The target is a muconolactone isomerase domain-containing protein from a Planctomycetota bacterium.

Target sequence: MLFLLEVEVEHPPSGSMVKFLERVVQEWDAFQRLQDRGKILAGGKLSGRRGAAAILQVRGPEDADLLVASLPLFPHFTRISLTPLVDAEEARGNARRLLAVARRMQPDAPSESPSSQERG

Starting minibinder sequence: DDEEWIRFFVRYAVKVLRRRGLTDEEIYDKILEVFFGDGVLEPESPEEERELEAIIARIFEEVKNE

Backbone model:
């Protein structure tokens, strides 16, 4: 199951910059391992902001929550967004079916035809 | 430090998974799966692995009794 993960990270406290950056390195190391194991399909740091985005491949929303909560920077996340995604091939198939329905439901040229598409 | 984040996750996992009806043993196994199986942690030596696992086990015992 696919999720769009987006996180924002708090500004680090003064006097702890080295420790905070060590945790940031641990986070990116964990990110790489998760990517190597197929739990993260793609992602990276948000340009110009303190945060990251990733495409997660997990069993479901509970596993997505657990994965996010396990990240080294989790205590420092100020915003967490998980959005379930429909696979693009499935979405394409659904759109084709909806298009076919819409085409059958098009109003005909008017007036002389007694038949109607109102049941659809 | 490392224990702080581990404790945050362990608290979260215990709370959520108990509501789902998992036993303490099942919850502990899931915690280890996430940290070591999924690769959130990667010990550099067998000694570091034992050390991290001991930390996780101690935190789990503390948290499950909160």
């Amino acid at each position: 199951m696919l999720f769009l993960l987006e996180v924002e990270v708090e500004h680090p406290p003064s006097g702890s910059m080295v420790k905070f950056l060590e945790r940031v390195v641990q986070e990116w190391d964990a990110f790489q391992r998760l990517q190597d194991r197929g739990k993260i399909l793609a992602g990276g740091k948000l340009s110009g902001r303190r945060g990251a985005a990733a495409i997660l491949q997990v069993r479901g929303p509970e596993d997505a929550d657990l994965l996010v909560a396990s990240l080294p920077l989790f205590p420092h996340f100020t915003r967490i967004s998980l959005t379930p995604l429909v696979d693009a091939e499935e979405a394409r198939g659904n759109a084709r079916r909806l298009l076919a329905v819409a085409r059958r439901m098009q109003p005909d040229a008017p007036s002389e035809s007694p038949s109607s598409q109102e049941r659809g | 430090d490392d224990e702080e984040w581990i404790r945050f996750f362990v608290r979260y996992a215990v709370k959520v998974l108990r509501r789902r009806g998992l036993t303490d043993e099942e919850i502990y196994d899931k915690i280890l799966e996430v940290f070591f199986g999924d690769g959130v942690l990667e010990p550099e030596s067998p000694e570091e692995e034992r050390e991290l696992e001991a930390i996780i086990a101690r935190i789990f015992e503390e948290v499950k009794n909160e």

All structures and effects on binding described here were computed, and none has been tested by experiment.

The first mutant was L17F/E42A. In the binder's first helix, L17 only grazed target L66, while the loop residue E42 lay against target R33 and formed a salt bridge with it. The mutant was predicted to bind more weakly than the starting design, which remained the parent. Its complex could not be modeled with confidence, leaving it unclear whether the larger side chain or the missing charge mattered.

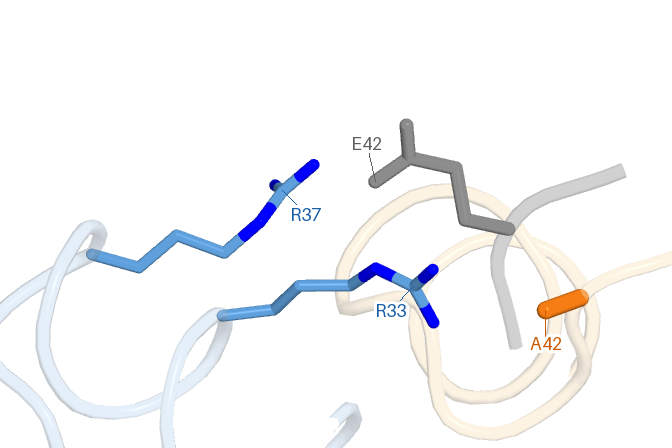
The E42A substitution beside target R33 and R37, with the old side chain gray, the new one orange and target residues blue. These views use one predicted model apiece and draw its polar contacts as dashes; only those that persist from model to model count as bonds in the text.

D38W replaced an aspartate in the binder's second helix that formed a salt bridge with target K39. This substitution was predicted to boost binding greatly, and the mutant became the parent. The tryptophan lay against target K39, D63, L66 and L67. Covering two leucines and the hydrocarbon portion of a lysine with a broad ring was probably worth more than the original ion pair.

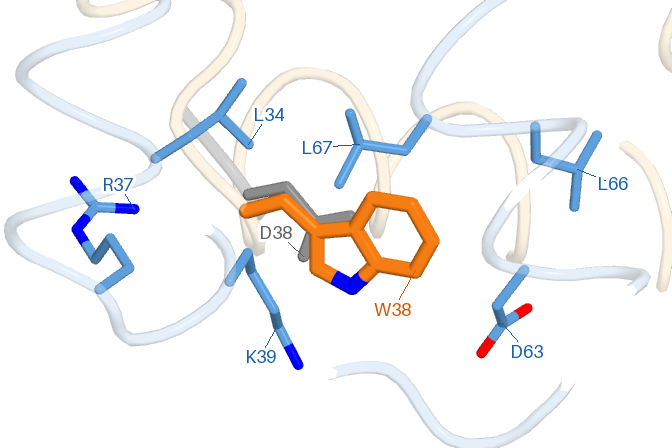
D38W with target L34, R37, K39, D63, L66 and L67.

Y12G/K30R altered both binder helices. Y12 rested on target L66 and A69, and K30 paired with target D63 while also touching L66. The combination was computed to be strongly unfavorable. Arginine preserved both contacts and binder E33 gained a salt bridge to target R59, but the arginine itself came near that positive residue. Glycine made no lasting contact. Loss of the ring, a less stable helix and charge repulsion could all have contributed.

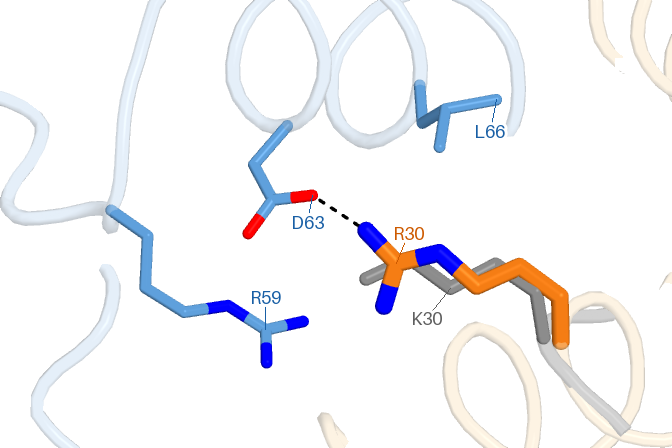
K30R with target R59, D63 and L66.

In A13R/V16A, both substitutions fell in the first helix, where A13 brushed target L66 and V16 had no consistent partner on the target. Much weaker binding was predicted. No reliable arrangement of the complex emerged, so contacts offered no explanation, although a long, charged side chain may have been hard to fit in place of alanine.

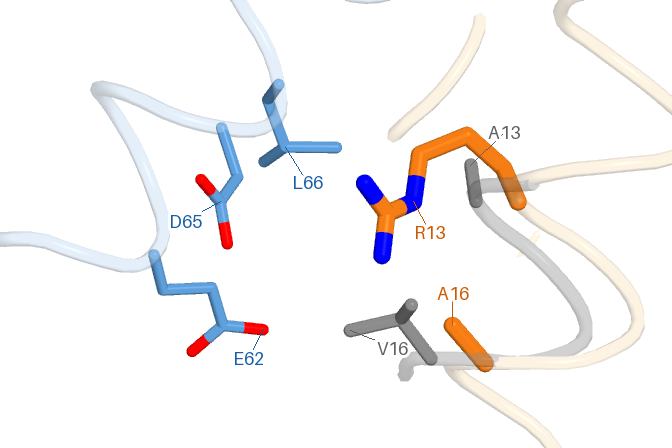
A13R/V16A with target E62, D65 and L66.

D2S/W38H changed binder D2, which in this parent was hydrogen-bonded to target Q26, along with the tryptophan spanning target K39, D63, L66 and L67. The pair was predicted to impair binding severely. Serine kept the hydrogen bond, whereas histidine retained only the K39 contact. The likelier cause was therefore the smaller, more polar ring, which no longer covered the leucines.

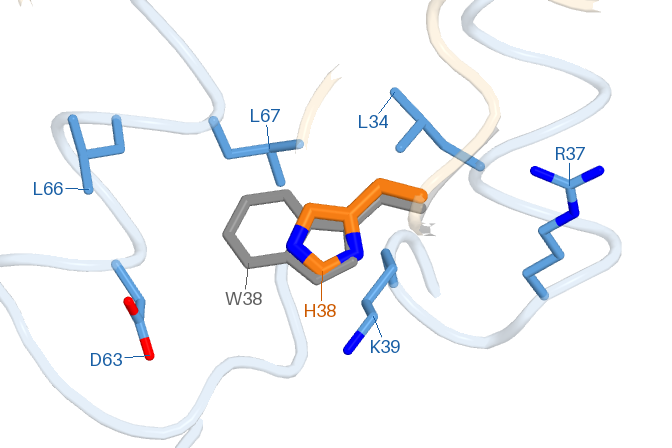
W38H with target L34, R37, K39, D63, L66 and L67.

F9M/W38Y replaced the same tryptophan together with F9, which lay in the first helix against target L66, A69 and S70. This mutant was predicted to bind more weakly than the parent. Methionine maintained the phenylalanine's contacts. Tyrosine touched target L34, K39 and L67 but not D63 or L66, and new contacts from binder Y12, E33 and V34 did not compensate. Tyrosine may have filled the site less well than tryptophan, though its effect was not isolated.

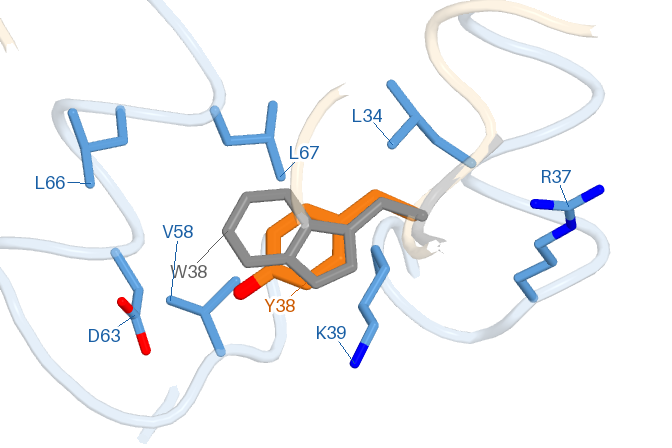
W38Y with target L34, R37, K39, V58, D63, L66 and L67.

W5P concerned a tryptophan near the start of the first helix that leaned on target R23 and P72. Predicted binding was essentially unchanged, and the parent was kept. Proline touched the same two residues, suggesting that a large ring was unnecessary here. Proline is also generally easier to accommodate near the beginning of a helix than in its middle.

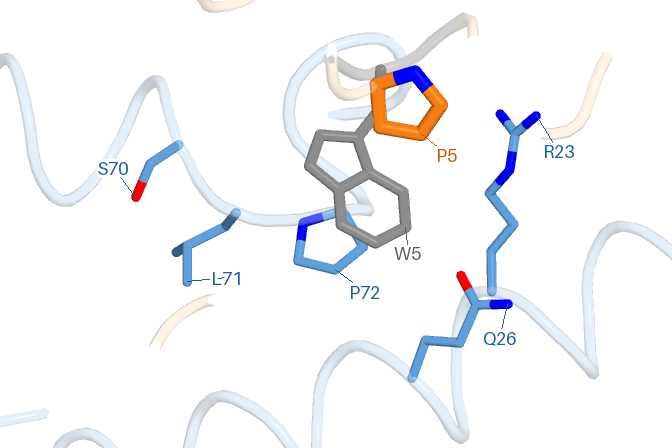
W5P with target R23, Q26, S70, L71 and P72.

W5D put a negative charge in place of that tryptophan, next to target R23 and P72. It was predicted to diminish binding. Aspartate formed a salt bridge with R23 but left P72, and binder D1 lost its backbone hydrogen bond to R23. Among other shifts, binder Y12 moved from target L66 to F74. The new ion pair apparently did not repay the contacts it displaced.

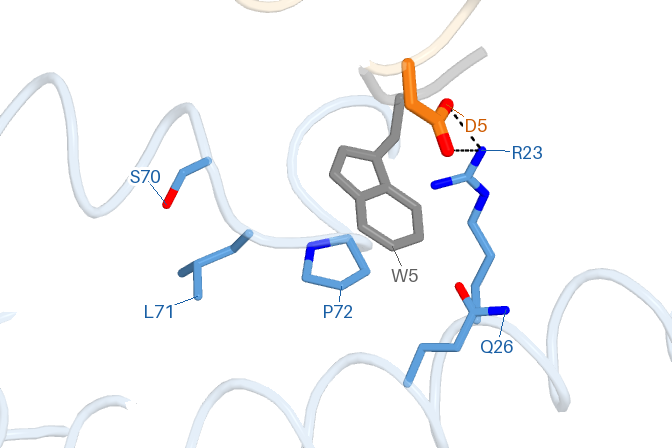
W5D with target R23, Q26, S70, L71 and P72.

W5Q/Y12F again changed the residue beside target R23 and P72, and also removed the hydroxyl from the ring resting on target L66 and A69. The mutant was predicted to bind more tightly and became the parent. Glutamine preserved the P72 contact and hydrogen-bonded to the backbone of target S70, while binder E4 gained a salt bridge to R23. Phenylalanine touched target D65 as well as L66 and A69. Either the added polar interactions or the more hydrophobic ring could have accounted for the gain.

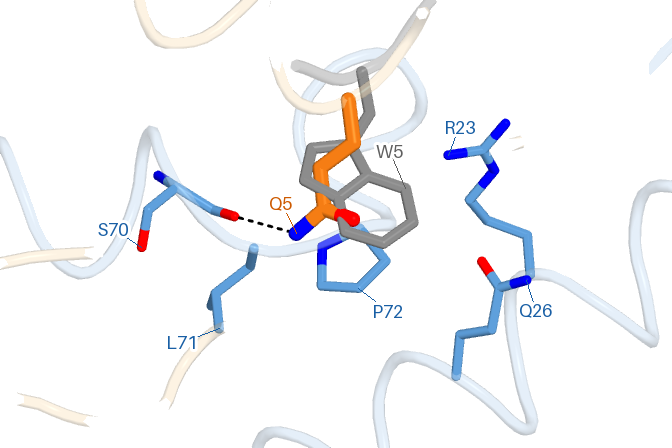
W5Q with target R23, Q26, S70, L71 and P72.

Q5P/F9M replaced the glutamine that engaged target S70 and P72 and the phenylalanine that lay on target L66, A69 and S70. Little change in binding was predicted, so neither substitution was retained. Proline touched R23 and P72 without the hydrogen bond, and both M9 and W38 of the binder lost contact with L66. New interactions may have offset these losses: binder D2 paired with target K19, F8 reached target F74, and F35 settled against target S70.

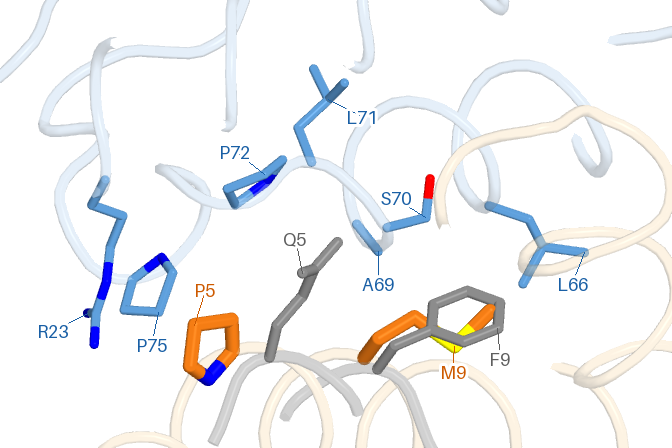
Q5P/F9M with target R23, L66, A69, S70, L71, P72 and P75.

V16L/F35Q involved two binder residues at the margin of the interface. V16 made no regular contact, and F35, in the second helix, just reached target S70. The combination was computed to be about neutral, and the parent stood. Leucine extended to target E62 and L66, while glutamine found no stable partner. Other contacts were rearranged, with binder L17 gaining L66, F12 losing it, and E4 losing its salt bridge to target R23. Gains and losses may have roughly canceled.

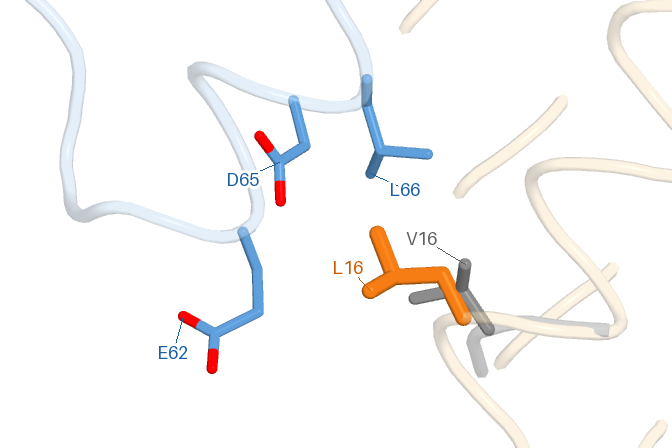
V16L with target E62, D65 and L66.

E4R/F8V reversed the charge of binder E4, the partner of target R23, and shortened F8, which rested on target P75. These substitutions were predicted to impair binding. Valine touched target F74 instead, and arginine did not engage the target. Trading a salt bridge for a positive charge near R23 was a plausible cause, although the valine could have contributed.

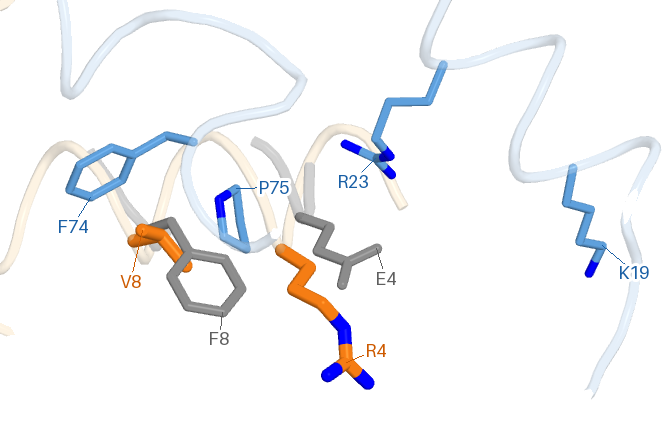
E4R/F8V with target K19, R23, F74 and P75.

F9M/V16L combined two substitutions previously tried with other partners. Binder F9 contacted target L66, A69 and S70, whereas V16 fell short of the target. Together they were predicted to improve binding, and both were carried forward. Methionine kept A69 and S70, and leucine reached E62 and L66. Binder W38 gave up L66 and L17 shifted onto it from E62, while F35 gained target S70 and V40 gained target L34. Since neither substitution had produced a net gain in its earlier pairing, the benefit may have depended on their joint repacking around L66.

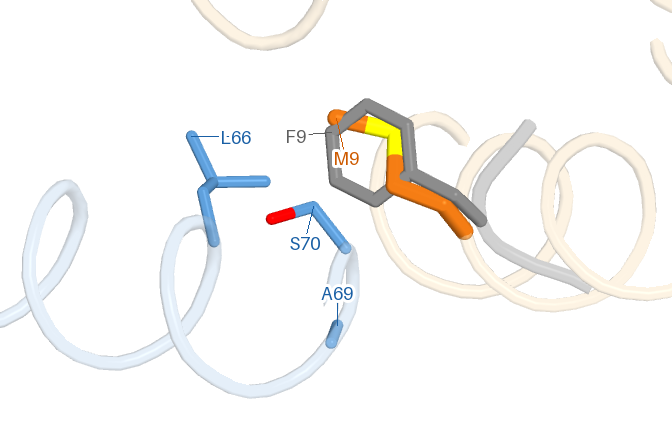
F9M with target L66, A69 and S70.

F8A/E42A trimmed two binder side chains, removing the ring that lay on target P75 and the carboxylate that paired with target R33. The result was computed to be favorable, and this mutant became the parent. A8 touched target F74, and A42 stayed against R33 without a salt bridge. The contacts did not readily explain the gain, but they showed that neither the ring nor the ion pair was essential. In hindsight, L17F became the stronger suspect in L17F/E42A, though the parent had differed.

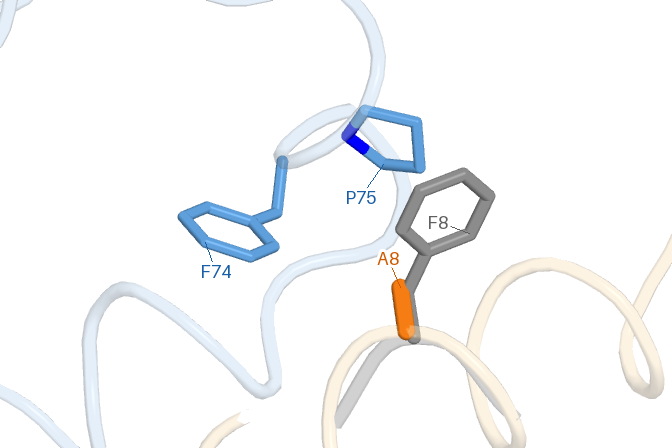
F8A with target F74 and P75.

A13M/A42L enlarged two binder alanines, one at the edge of target L66 and the other against target R33. The mutant was predicted to bind far more weakly, and the binder could not be placed on the target with confidence. Both mutants with a larger residue at position 13 had now behaved this way, hinting at limited room there, but each carried a second substitution.

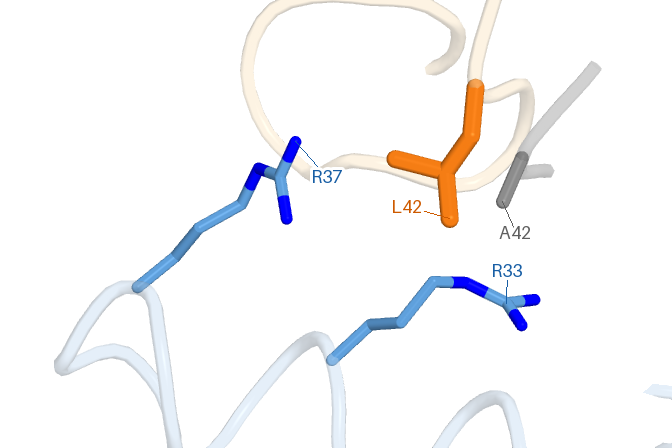
A42L with target R33 and R37.

F36Y/L41G changed F36 in the binder's second helix, which had slight contact with target R37, and L41 in the following loop, which skimmed target R33. A large loss of binding was predicted. Tyrosine made no persistent contact, and glycine remained marginally near R33. Although binder W38 regained target L66, more distant contacts disappeared: E4 with target R23, Q5 with target L71, and F35 with target S70. The original residues may have supported the binder's own shape, and so its placement on the target.

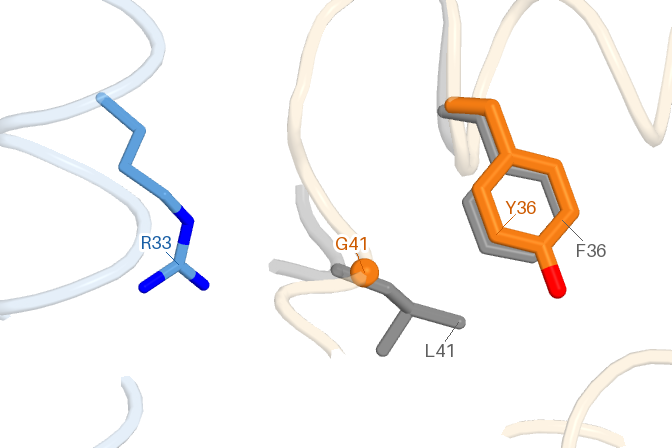
F36Y/L41G with target R33.

L16I/W38D introduced a branch nearer the backbone at binder L16, which touched target E62 and L66, and restored aspartate in place of the tryptophan covering target K39, D63 and L67. This was predicted to diminish binding sharply. Isoleucine kept only L66. Aspartate recovered the salt bridge to K39 but none of the ring's packing, although binder V34 reached L67. Given the effect of D38W alone, the reversal probably explained much of the loss.

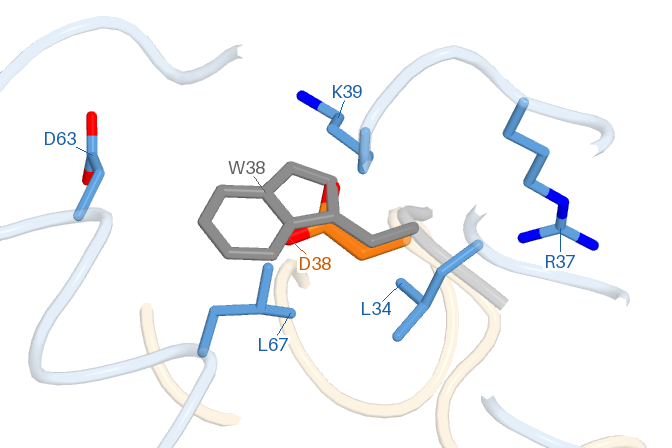
W38D with target L34, R37, K39, D63 and L67.

The best design overall was the parent established by F8A/E42A. It carried W5Q/F8A/F9M/Y12F/V16L/D38W/E42A, had a confidently modeled interface, and was predicted to bind much more tightly than the starting design.

Final minibinder sequence: DDEEQIRAMVRFAVKLLRRRGLTDEEIYDKILEVFFGWGVLAPESPEEERELEAIIARIFEEVKNE

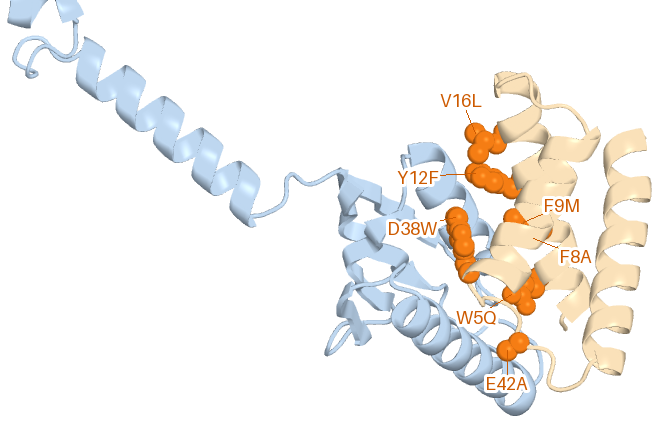
The final complex, with the target pale blue, the binder pale orange and side chains that differ from the start shown as orange spheres.

The predictions favored, most clearly, a large aromatic side chain at binder position 38, with tryptophan covering target K39, D63 and L67. They also favored a hydrophobic face on the first helix, where binder M9, F12, L16 and L17 lined the target surface around L66, A69 and S70. Alanine sufficed at binder positions 8 and 42, and position 5 suited an uncharged residue able to touch target P72, with glutamine adding a hydrogen bond to the S70 backbone. Around this core, the favored design paired binder E4, R20 and K30 with target R23, E62 and D63, respectively, and made backbone hydrogen bonds from binder G37 to target R37 and from G39 and V40 to target R33.

The predictions argued against aspartate at binder positions 5 and 38, even though it formed a salt bridge at each. With less certainty, because the substitutions came in pairs, they also disfavored smaller rings at 38, glycine at 12 or 41, a positive charge at 4, and added bulk at 13 or 17.